Engineer: How can an antibody grip a site that mixes charged side chains and exposed backbone, both comfortable in water, with oily methionines and small alanines? The target is a DUF4286 family protein from Alphaproteobacteria.

Target sequence: MAEYKLLVLSNPVDGQDEEFNHWYDTVHLPDVLAVDGVVGAERFRLLSGDRWRYLAIYSLECDDPASVEAELMARAGTERMQMSAAFNLSDFFMGSAQSLAPYRPA

Starting antibody Fv: VH: EVKLVESGGGLVQPGGSLSLSCAASGFDFDIYVMTWVRQPPGKALEWLALIMNYRGYITTEYSASVKGRFTISRDNSQSILYLQMNALRAEDSATYYCTRSFIFRRPLEYWGQGTTLTVSS VL: DIQMTQSPASLSVSVGETVTITCRATKNIKKAVAWYQQKQGRSPQLLVYAASILYDGVPSRFSGSGSGTQFSLRINSLQSEDFGNYYCQHLSEKDSTFGGGTKLEIK

Predicted starting complex, target first:
Amino acid sequence: MAEYKLLVLSNPVDGQDEEFNHWYDTVHLPDVLAVDGVVGAERFRLLSGDRWRYLAIYSLECDDPASVEAELMARAGTERMQMSAAFNLSDFFMGSAQSLAPYRPA
Amino acid sequence: EVKLVESGGGLVQPGGSLSLSCAASGFDFDIYVMTWVRQPPGKALEWLALIMNYRGYITTEYSASVKGRFTISRDNSQSILYLQMNALRAEDSATYYCTRSFIFRRPLEYWGQGTTLTVSS
Amino acid sequence: DIQMTQSPASLSVSVGETVTITCRATKNIKKAVAWYQQKQGRSPQLLVYAASILYDGVPSRFSGSGSGTQFSLRINSLQSEDFGNYYCQHLSEKDSTFGGGTKLEIK
């Protein structure tokens, strides 16, 4: 098993930030954490740029991060992963990543 | 404009085989969940099978009534959904609908006009 | 396997009345329910998803409610174009079965 990060950049439907964040924190994060291989999550509000308002970073421990993504997509919209009308389906990014190497000043 | 056009229905003997197709246009076919639903004459809708493609990972699910006899597949380069039906029975007689759902929500948003299969001796 | 029991099987009502159709799931499915309308000779059309979210373009006289195992579709001030068949559907990772349908007829 290797360690990866899964990044989700997303926007709420205009004017629905409160519903979006409530659903995300109370319904969505638990449902994502229930997927095998997802071991942690942290959410962020972006402070700069105007493309995305929110970022979720999931920590993955798995053999193949693409299979975790596929399982997440297979559950979305079912009782195992209920989606909110406040999530802008036309405007999100999801992708996994692996560290290339930490860089620190000498 | 989203369009779904089913074809391939007809008259088949019990035990026979038939392949249905659904030509899709007006959307990026690769990223959508596609579903077959049937309706026997005068009866309720029956969900049959779905197929999802996520970056090359294919997921399929079948109802118990058709599992092992029917195979759902898709050709993403041509935007065609297929249903291969084997070991056909009289109770498979129905109008067959091709449907497209939301990417994440799986309710059936767009429906074709249907193609009719009759299984009789 | 999750089954949806839809009732009533048929209903005879007059234009302007309020109608409620119900579905019961054999297992807690939270809000994973959709509702469809099918007019005679036509393909079904989506009305409601996630139990209570109205699909774009559907008149506001339609509404969905429920959670867990009990769900309802309500039609206020029924119009002549609302007659036809109505179906609920549960949305599961493994299957997505429909209820048996409700035929809505003019009295």
């Amino acid at each position: 098993m290797a360690e990866y990060k899964l990044l989700v950049l997303s926007n709420p439907v205009d004017g629905q930030d409160e519903e979006f964040n409530h659903w995300y924190d109370t319904v969505h994060l638990p449902d994502v954490l229930a997927v095998d291989g997802v071991v942690g999550a942290e959410r962020f509000r972006l402070l700069s740029g105007d493309r995305w308002r929110y970022l979720a970073i999931y920590s993955l421990e798995c053999d193949d991060p693409a299979s975790v993504e596929a399982e997440l997509m297979a559950r979305a919209g079912t009782e195992r992963m209920q989606m909110s009308a406040a999530f802008n389906l036309s405007d999100f990014f999801m992708g996994s990543a692996q560290s290339l190497a930490p860089y620190r000043p000498a | 404009e989203v369009k779904l056009v089913e074809s391939g229905g007809g008259l088949v003997q019990p035990g026979g085989s038939l392949s249905l197709s659904c030509a899709a246009s007006g959307f990026d076919f690769d990223i959508y969940v596609m579903t077959w639903v049937r309706q026997p004459p005068g009866k309720a809708l029956e969900w049959l099978a779905l197929i999802m493609n996520y970056r090359g990972y294919i997921t399929t699910e079948y109802s118990a009534s058709v599992k092992g006899r029917f195979t759902i597949s898709r050709d993403n380069s041509q935007s065609i959904l297929y249903l291969q039906m084997n070991a056909l029975r009289a109770e498979d007689s129905a109008t067959y609908y091709c449907t497209r759902s939301f990417i994440f929500r799986r309710p059936l948003e767009y429906w074709g006009q249907g193609t009719t299969l009759t299984v009789s001796s | 396997d999750i089954q949806m029991t839809q009732s009533p099987a048929s209903l005879s009502v007059s234009v302007g009345e309020t109608v409620t159709i119900t579905c019961r799931a054999t297992k807690n499915i939270k809000k994973a329910v959709a509702w469809y309308q099918q007019k005679q000779g036509r393909s079904p059309q989506l009305l409601v998803y996630a139990a209570s979210i109205l699909y774009d373009g559907v008149p506001s006289r339609f509404s969905g409610s429920g959670s867990g195992t009990q769900f309802s579709l309500r039609i206020n001030s029924l119009q002549s174009e609302d007659f036809g068949n109505y179906y609920c559907q549960h949305l599961s990772e493994k299957d997505s079965t429909f209820g048996g349908g409700t035929k809505l007829e003019i009295k």

Analyst: Every structure and change in binding here is a model's prediction of a variant's interface, with nothing measured. HC and LC mark the antibody's heavy and light chains, each numbered sequentially; residues without a prefix belong to the target. Each round starts from the best design so far.

Engineer: What happens with HC Y54F in CDR-H2 and LC K31D in CDR-L1?

Analyst: The modelled interface deteriorates sharply. HC Y54 originally hydrogen-bonds to E69, using a hydroxyl that phenylalanine lacks. LC K31 bonds to Q82 through its backbone, and aspartate reverses its charge. The variant cannot be placed reliably, so the cause stays uncertain.

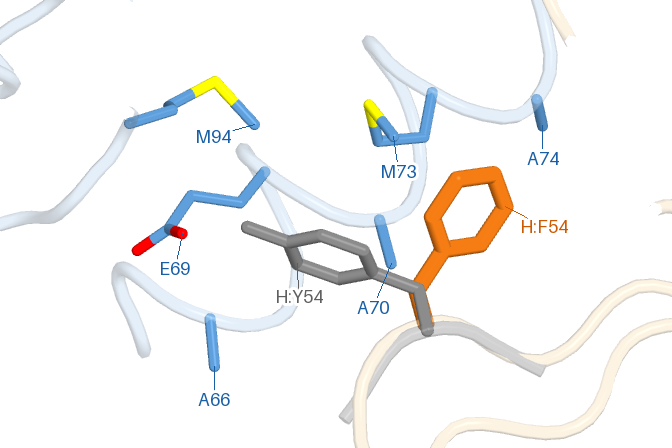
HC Y54F near E69 and M73, overlaid on the earlier pose, with the old side chain gray, the new orange and target residues blue. These views use one predicted model apiece and draw its polar contacts as dashes; some don't hold up in repeat predictions, and the text doesn't count them.

Engineer: And HC Y57R with LC K30S and LC L91T?

Analyst: The predicted effect is strongly negative. Beforehand, HC Y57 hydrogen-bonds to D64 and lies along a helix, LC K30 bonds to the E79 backbone, and LC L91 grazes that loop. Again the pose is too uncertain to show what replaces these contacts.

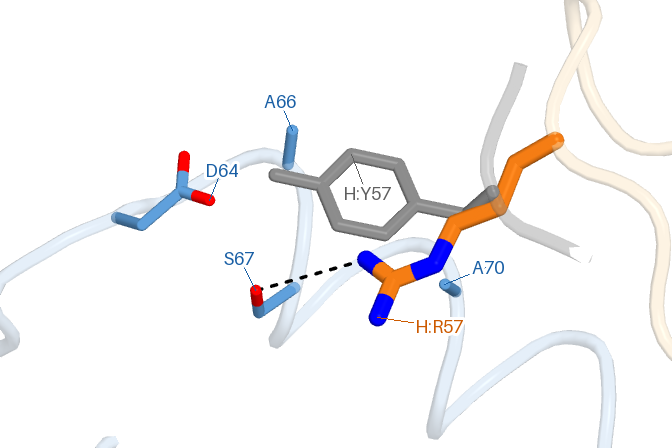
HC Y57R beside D64, A66, S67 and A70.

Engineer: What about LC I53L in CDR-L2 with LC E93Y in CDR-L3?

Analyst: The modelled interface improves, and both carry forward. LC E93 has a salt bridge to R80 but sits near the like-charged E71. Tyrosine instead hydrogen-bonds to E71, rests against A74, R75 and R80, and bonds through its backbone to E79. Relieving repulsion while covering more surface plausibly helps, though LC I53L, which loosens contact with A85, may contribute.

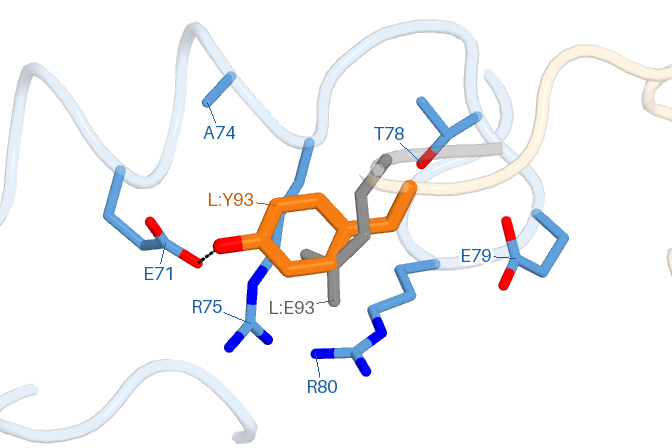
LC E93Y among E71, A74, R75 and R80.

Engineer: How do HC Y54N and HC Y57W fare?

Analyst: They are predicted to destabilize the complex greatly. Asparagine keeps only A70, giving up the tyrosine's E69 bond and its packing against M73 and M94. Tryptophan adds A66, and CDR-H3 gains contacts, apparently without compensating.

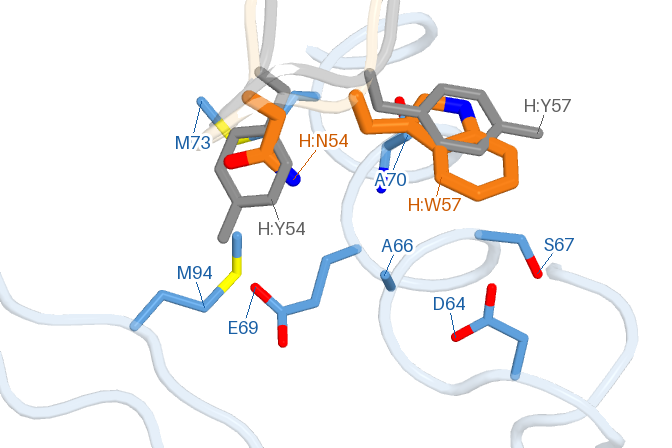
HC Y54N and HC Y57W near A66, E69, A70 and M73.

Engineer: What does HC F104L do in CDR-H3?

Analyst: It is predicted to be helpful, and is kept. Leucine holds the hydrophobic patch of M73, L89 and F92, while losing A76 and a backbone bond to G77. Nearby, HC F102 reaches L89, and HC R106 trades T78 packing for a bond to the A76 backbone. The smaller side chain may let the loop settle better.

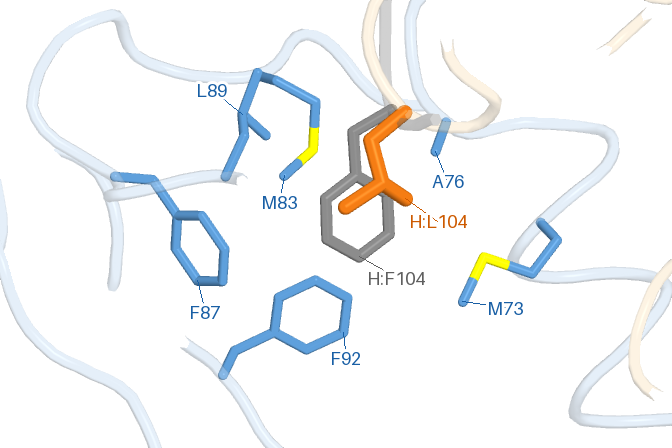
HC F104L against M73, L89 and F92.

Engineer: And LC I29R, in CDR-L1?

Analyst: The predicted effect is negative. Isoleucine only brushes E79, whereas arginine packs against it and forms a salt bridge. The contacts don't explain the loss, though exposed charge pairs often repay little of the cost of shedding water.

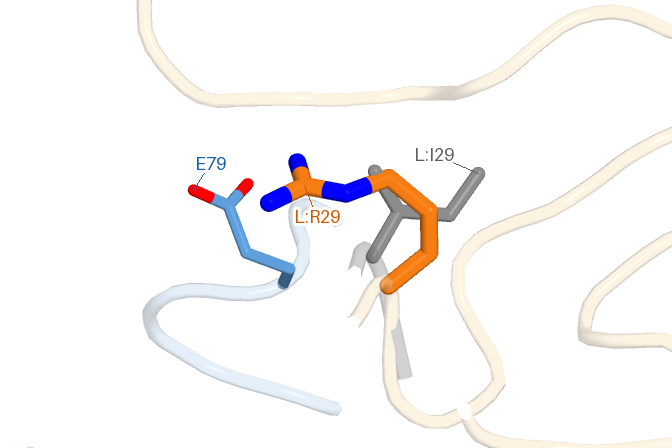
LC I29R beside E79.

Engineer: What follows from LC Y93G?

Analyst: The modelled interface deteriorates badly. Glycine gives up the bonds to E71 and E79 and the ring's broad packing, leaving only glancing contact. This lone substitution shows how much the prediction depends on that tyrosine.

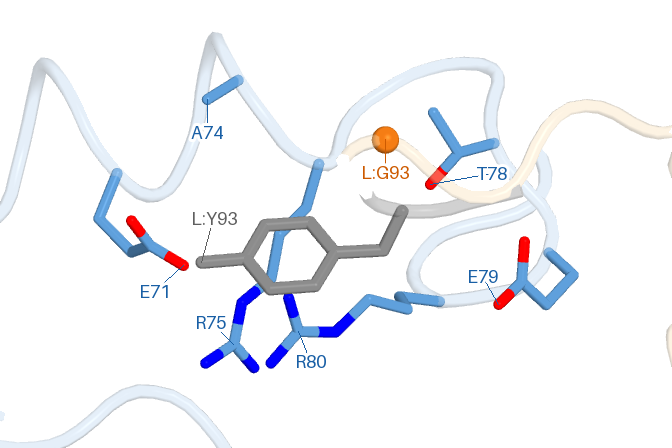
LC Y93G near E71, R75, E79 and R80.

Engineer: Suppose a round combines HC L104F, HC R105G and LC A32G?

Analyst: That is predicted to be harmful. Phenylalanine regains A76, but HC G105 exchanges L89 packing for a backbone bond to A76, and LC G32 lets go of T78 and E79. Neighbors also lose contact with M73 and L89. Thinner packing and more flexible loops could both matter.

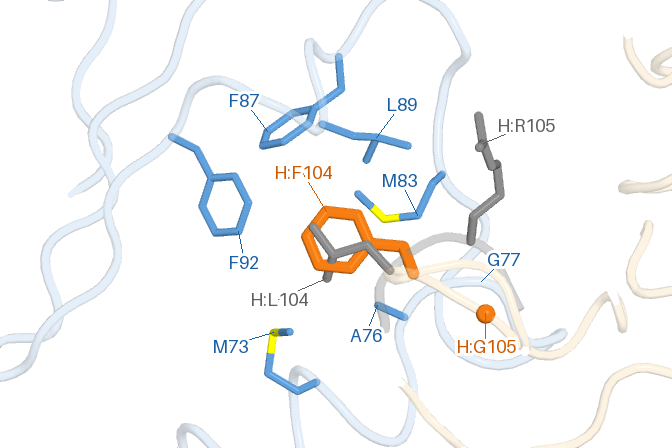
HC L104F and HC R105G near M73, A76 and L89.

Engineer: How about HC M52L, LC K30R and LC L91H?

Analyst: Together they are predicted to stabilize the complex, and all join the best design so far. LC R30 retains the lysine's bond to the E79 backbone and adds a salt bridge to the target's D31. LC H91 hydrogen-bonds to the G77 backbone, which leucine's side chain cannot do. HC L52 keeps M73 but loses A74. The new polar contacts are a likely explanation, though no substitution is isolated.

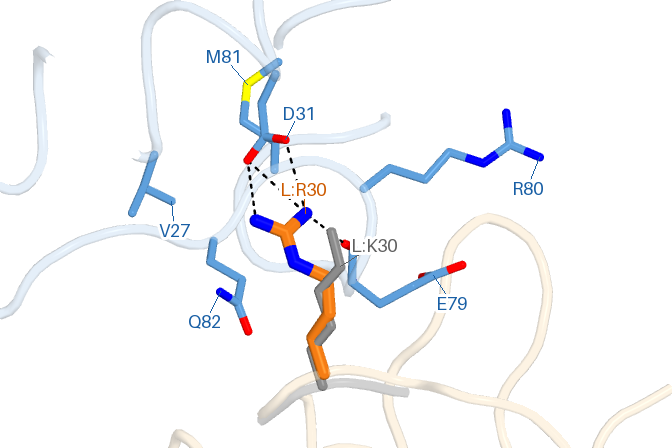
LC K30R among the target's D31, E79 and Q82.

Engineer: What comes of HC Y57L, LC I29R and LC R30Y?

Analyst: A large negative effect is predicted. LC Y30 contacts Q82 but loses the D31 salt bridge and the E79 bond, while LC R29 merely skims the target. HC L57 keeps A70 and drops D64 and A66. The lost polar links may be responsible.

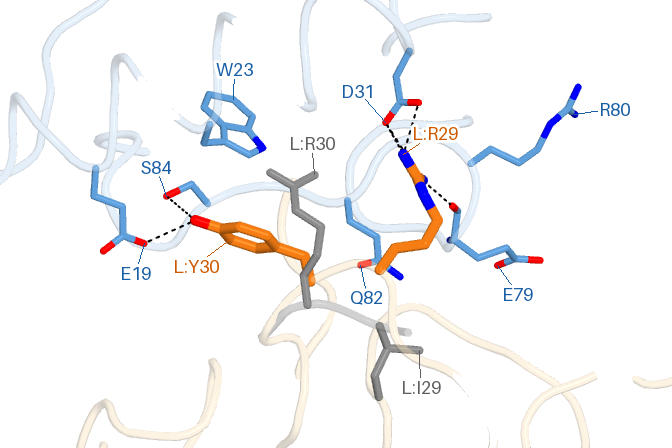
LC R30Y and LC I29R near the target's D31, E79 and Q82, with the old binder overlaid on the new pose.

Engineer: And HC F102Q, HC L104F and LC H91Y?

Analyst: The modelled interface holds about level, so they aren't adopted. HC F104 adds A76, M83 and F87, but HC Q102 and HC R105 slip away from L89. LC Y91 replaces the G77 hydrogen bond with packing. Gains and losses may cancel.

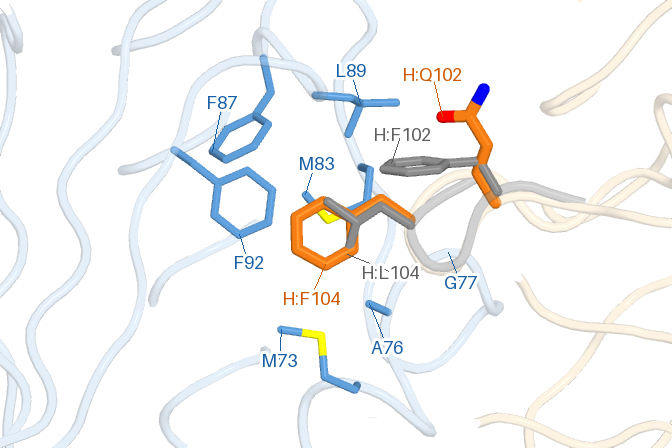
HC L104F and HC F102Q around M83, F87, L89 and F92.

Engineer: What does LC Y93W do alone?

Analyst: It is predicted to destabilize the complex. Tryptophan covers the same residues and keeps the backbone bond to E79, but the E71 hydrogen bond disappears. That suggests tyrosine's hydroxyl matters beyond aromatic bulk.

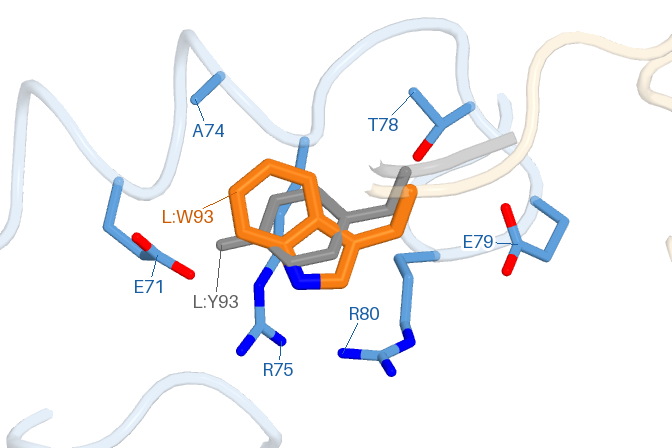
LC Y93W beside E71, A74, R75 and R80.

Engineer: How do HC R55W, HC Y57R and HC I103V turn out?

Analyst: They are predicted to be very harmful. Tryptophan forfeits HC R55's salt bridge to E69 and its bond to the M94 backbone, and the shorter valine no longer reaches M73. HC R57 forms a salt bridge with D64 but leaves A70. That new charge pair seems insufficient to cover the losses.

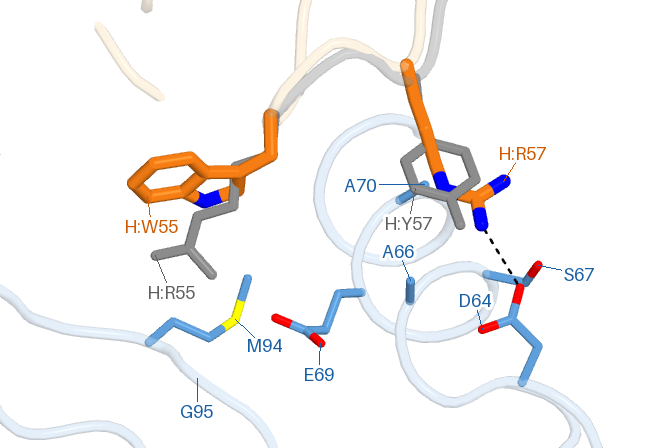
HC Y57R and HC R55W near D64, E69 and M94.

Engineer: What about HC Y57T with HC R106F?

Analyst: The modelled interface deteriorates. HC R106 hydrogen-bonds to the backbone of M73, A74 and A76, where a helix ends and exposed carbonyls suit arginine's donors. Phenylalanine offers no such donors and only grazes G77. Threonine also loses the tyrosine's contacts, so either could contribute.

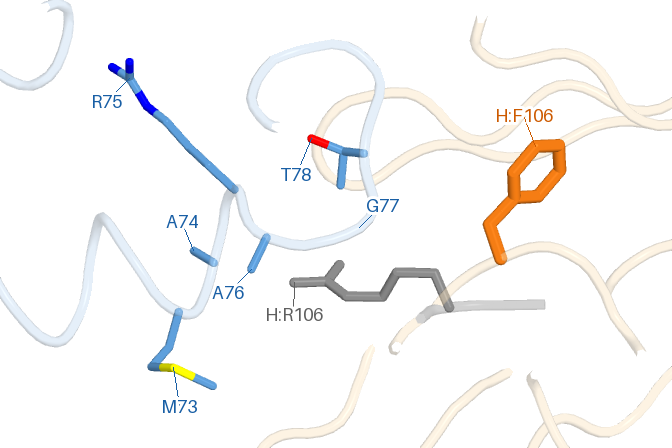
HC R106F beside M73, A74, A76 and G77.

Engineer: And LC S92H, in CDR-L3?

Analyst: Its predicted effect is severely negative. Serine lightly touches T78 and E79, while histidine packs against E79. That doesn't account for the drop; perhaps the loop accommodates a larger residue poorly.

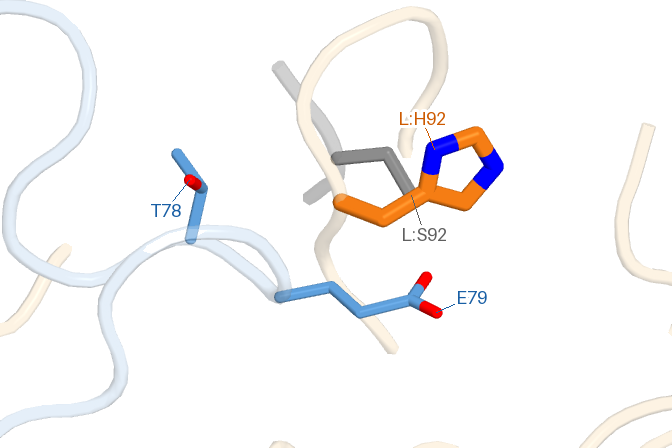
LC S92H next to T78 and E79.

Engineer: What happens with HC R106G, LC I29V and LC Y93F?

Analyst: They are predicted to destabilize the complex substantially. Glycine erases the arginine's backbone bonds, valine loses a faint touch on E79, and phenylalanine retains almost none of the tyrosine's contacts. The pose shifts too, with HC L104 leaving M73 and L89, so individual effects are hard to separate.

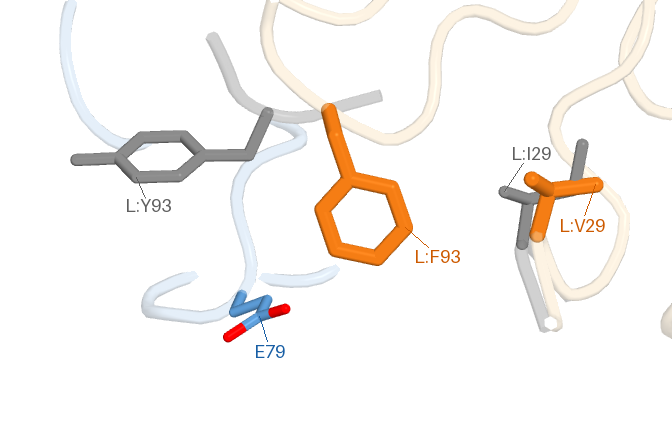
LC Y93F and LC I29V near E79, with the old binder overlaid on the new pose.

Engineer: What does HC Y57L do by itself?

Analyst: It is predicted to be harmless, with no gain, so tyrosine stays. Leucine loses the D64 hydrogen bond but still covers A66 and A70, suggesting that bond is dispensable. This points to LC I29R and LC R30Y as the likelier problem in their shared round with it.

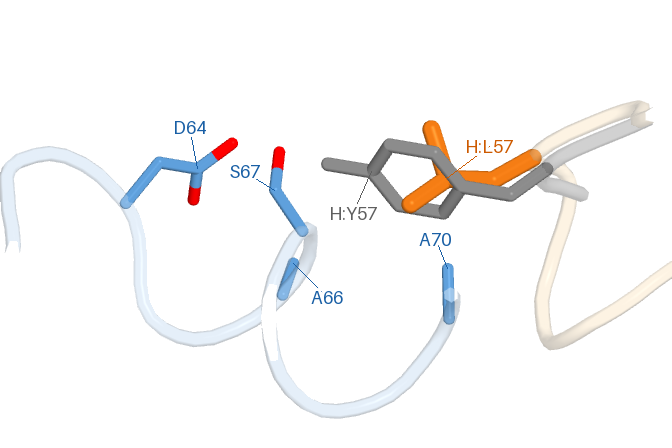
HC Y57L beside D64, A66 and A70.

Engineer: And HC R55E, LC N28I and LC Y93W?

Analyst: The modelled interface deteriorates steeply. Glutamate loses HC R55's links to E69 and M94, and may be repelled by E69. LC W93 again lacks the E71 bond, LC I28 stays peripheral, and LC K31 loses its Q82 bond. LC Y93W alone costs less, so the charge reversal probably adds damage.

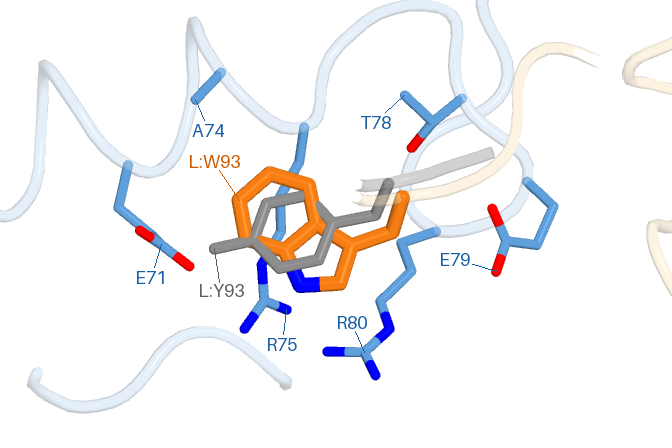
LC Y93W among E71, R75, E79 and R80.

Engineer: Which design comes out best overall?

Analyst: The one carrying HC M52L and HC F104L with LC K30R, LC I53L, LC L91H and LC E93Y. Its interface is confidently modelled and is predicted to be far better than the starting one.

Final sequence: VH: EVKLVESGGGLVQPGGSLSLSCAASGFDFDIYVMTWVRQPPGKALEWLALILNYRGYITTEYSASVKGRFTISRDNSQSILYLQMNALRAEDSATYYCTRSFILRRPLEYWGQGTTLTVSS VL: DIQMTQSPASLSVSVGETVTITCRATKNIRKAVAWYQQKQGRSPQLLVYAASLLYDGVPSRFSGSGSGTQFSLRINSLQSEDFGNYYCQHHSYKDSTFGGGTKLEIK

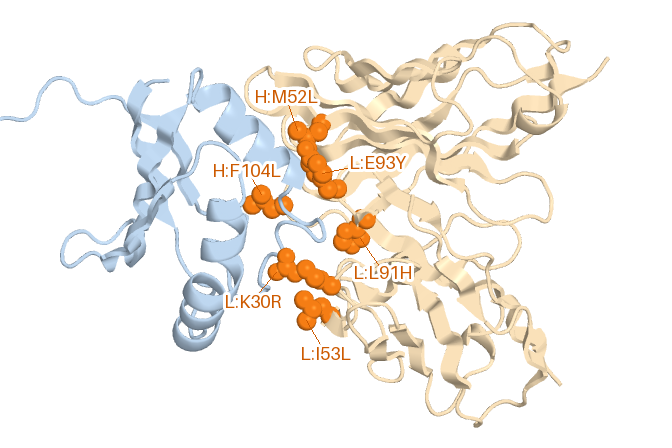
The whole final complex, with the target pale blue, the binder pale orange and side chains that differ from the start as orange spheres.

Engineer: So what does this target want from a binder?

Analyst: The predictions favor hydrophobic packing surrounded by well-placed hydrogen-bond donors. Leucine at HC 104 suits M73, L89 and F92. Tyrosines at HC 54 and LC 93 combine packing with bonds to E69 and E71. Arginines at HC 55 and LC 30 pair with the target's E69 and D31, while HC R106 and LC H91 engage exposed backbone. Support for these arginines, the histidine and HC Y54 comes only from combined substitutions. HC 57 accepts tyrosine or leucine against the helix's alanines.

They disfavor glycine or tryptophan at LC 93, histidine at LC 92, arginine at LC 29, and probably acidic residues facing E69 or E71. An extra salt bridge or a larger ring does not by itself ensure better predicted binding.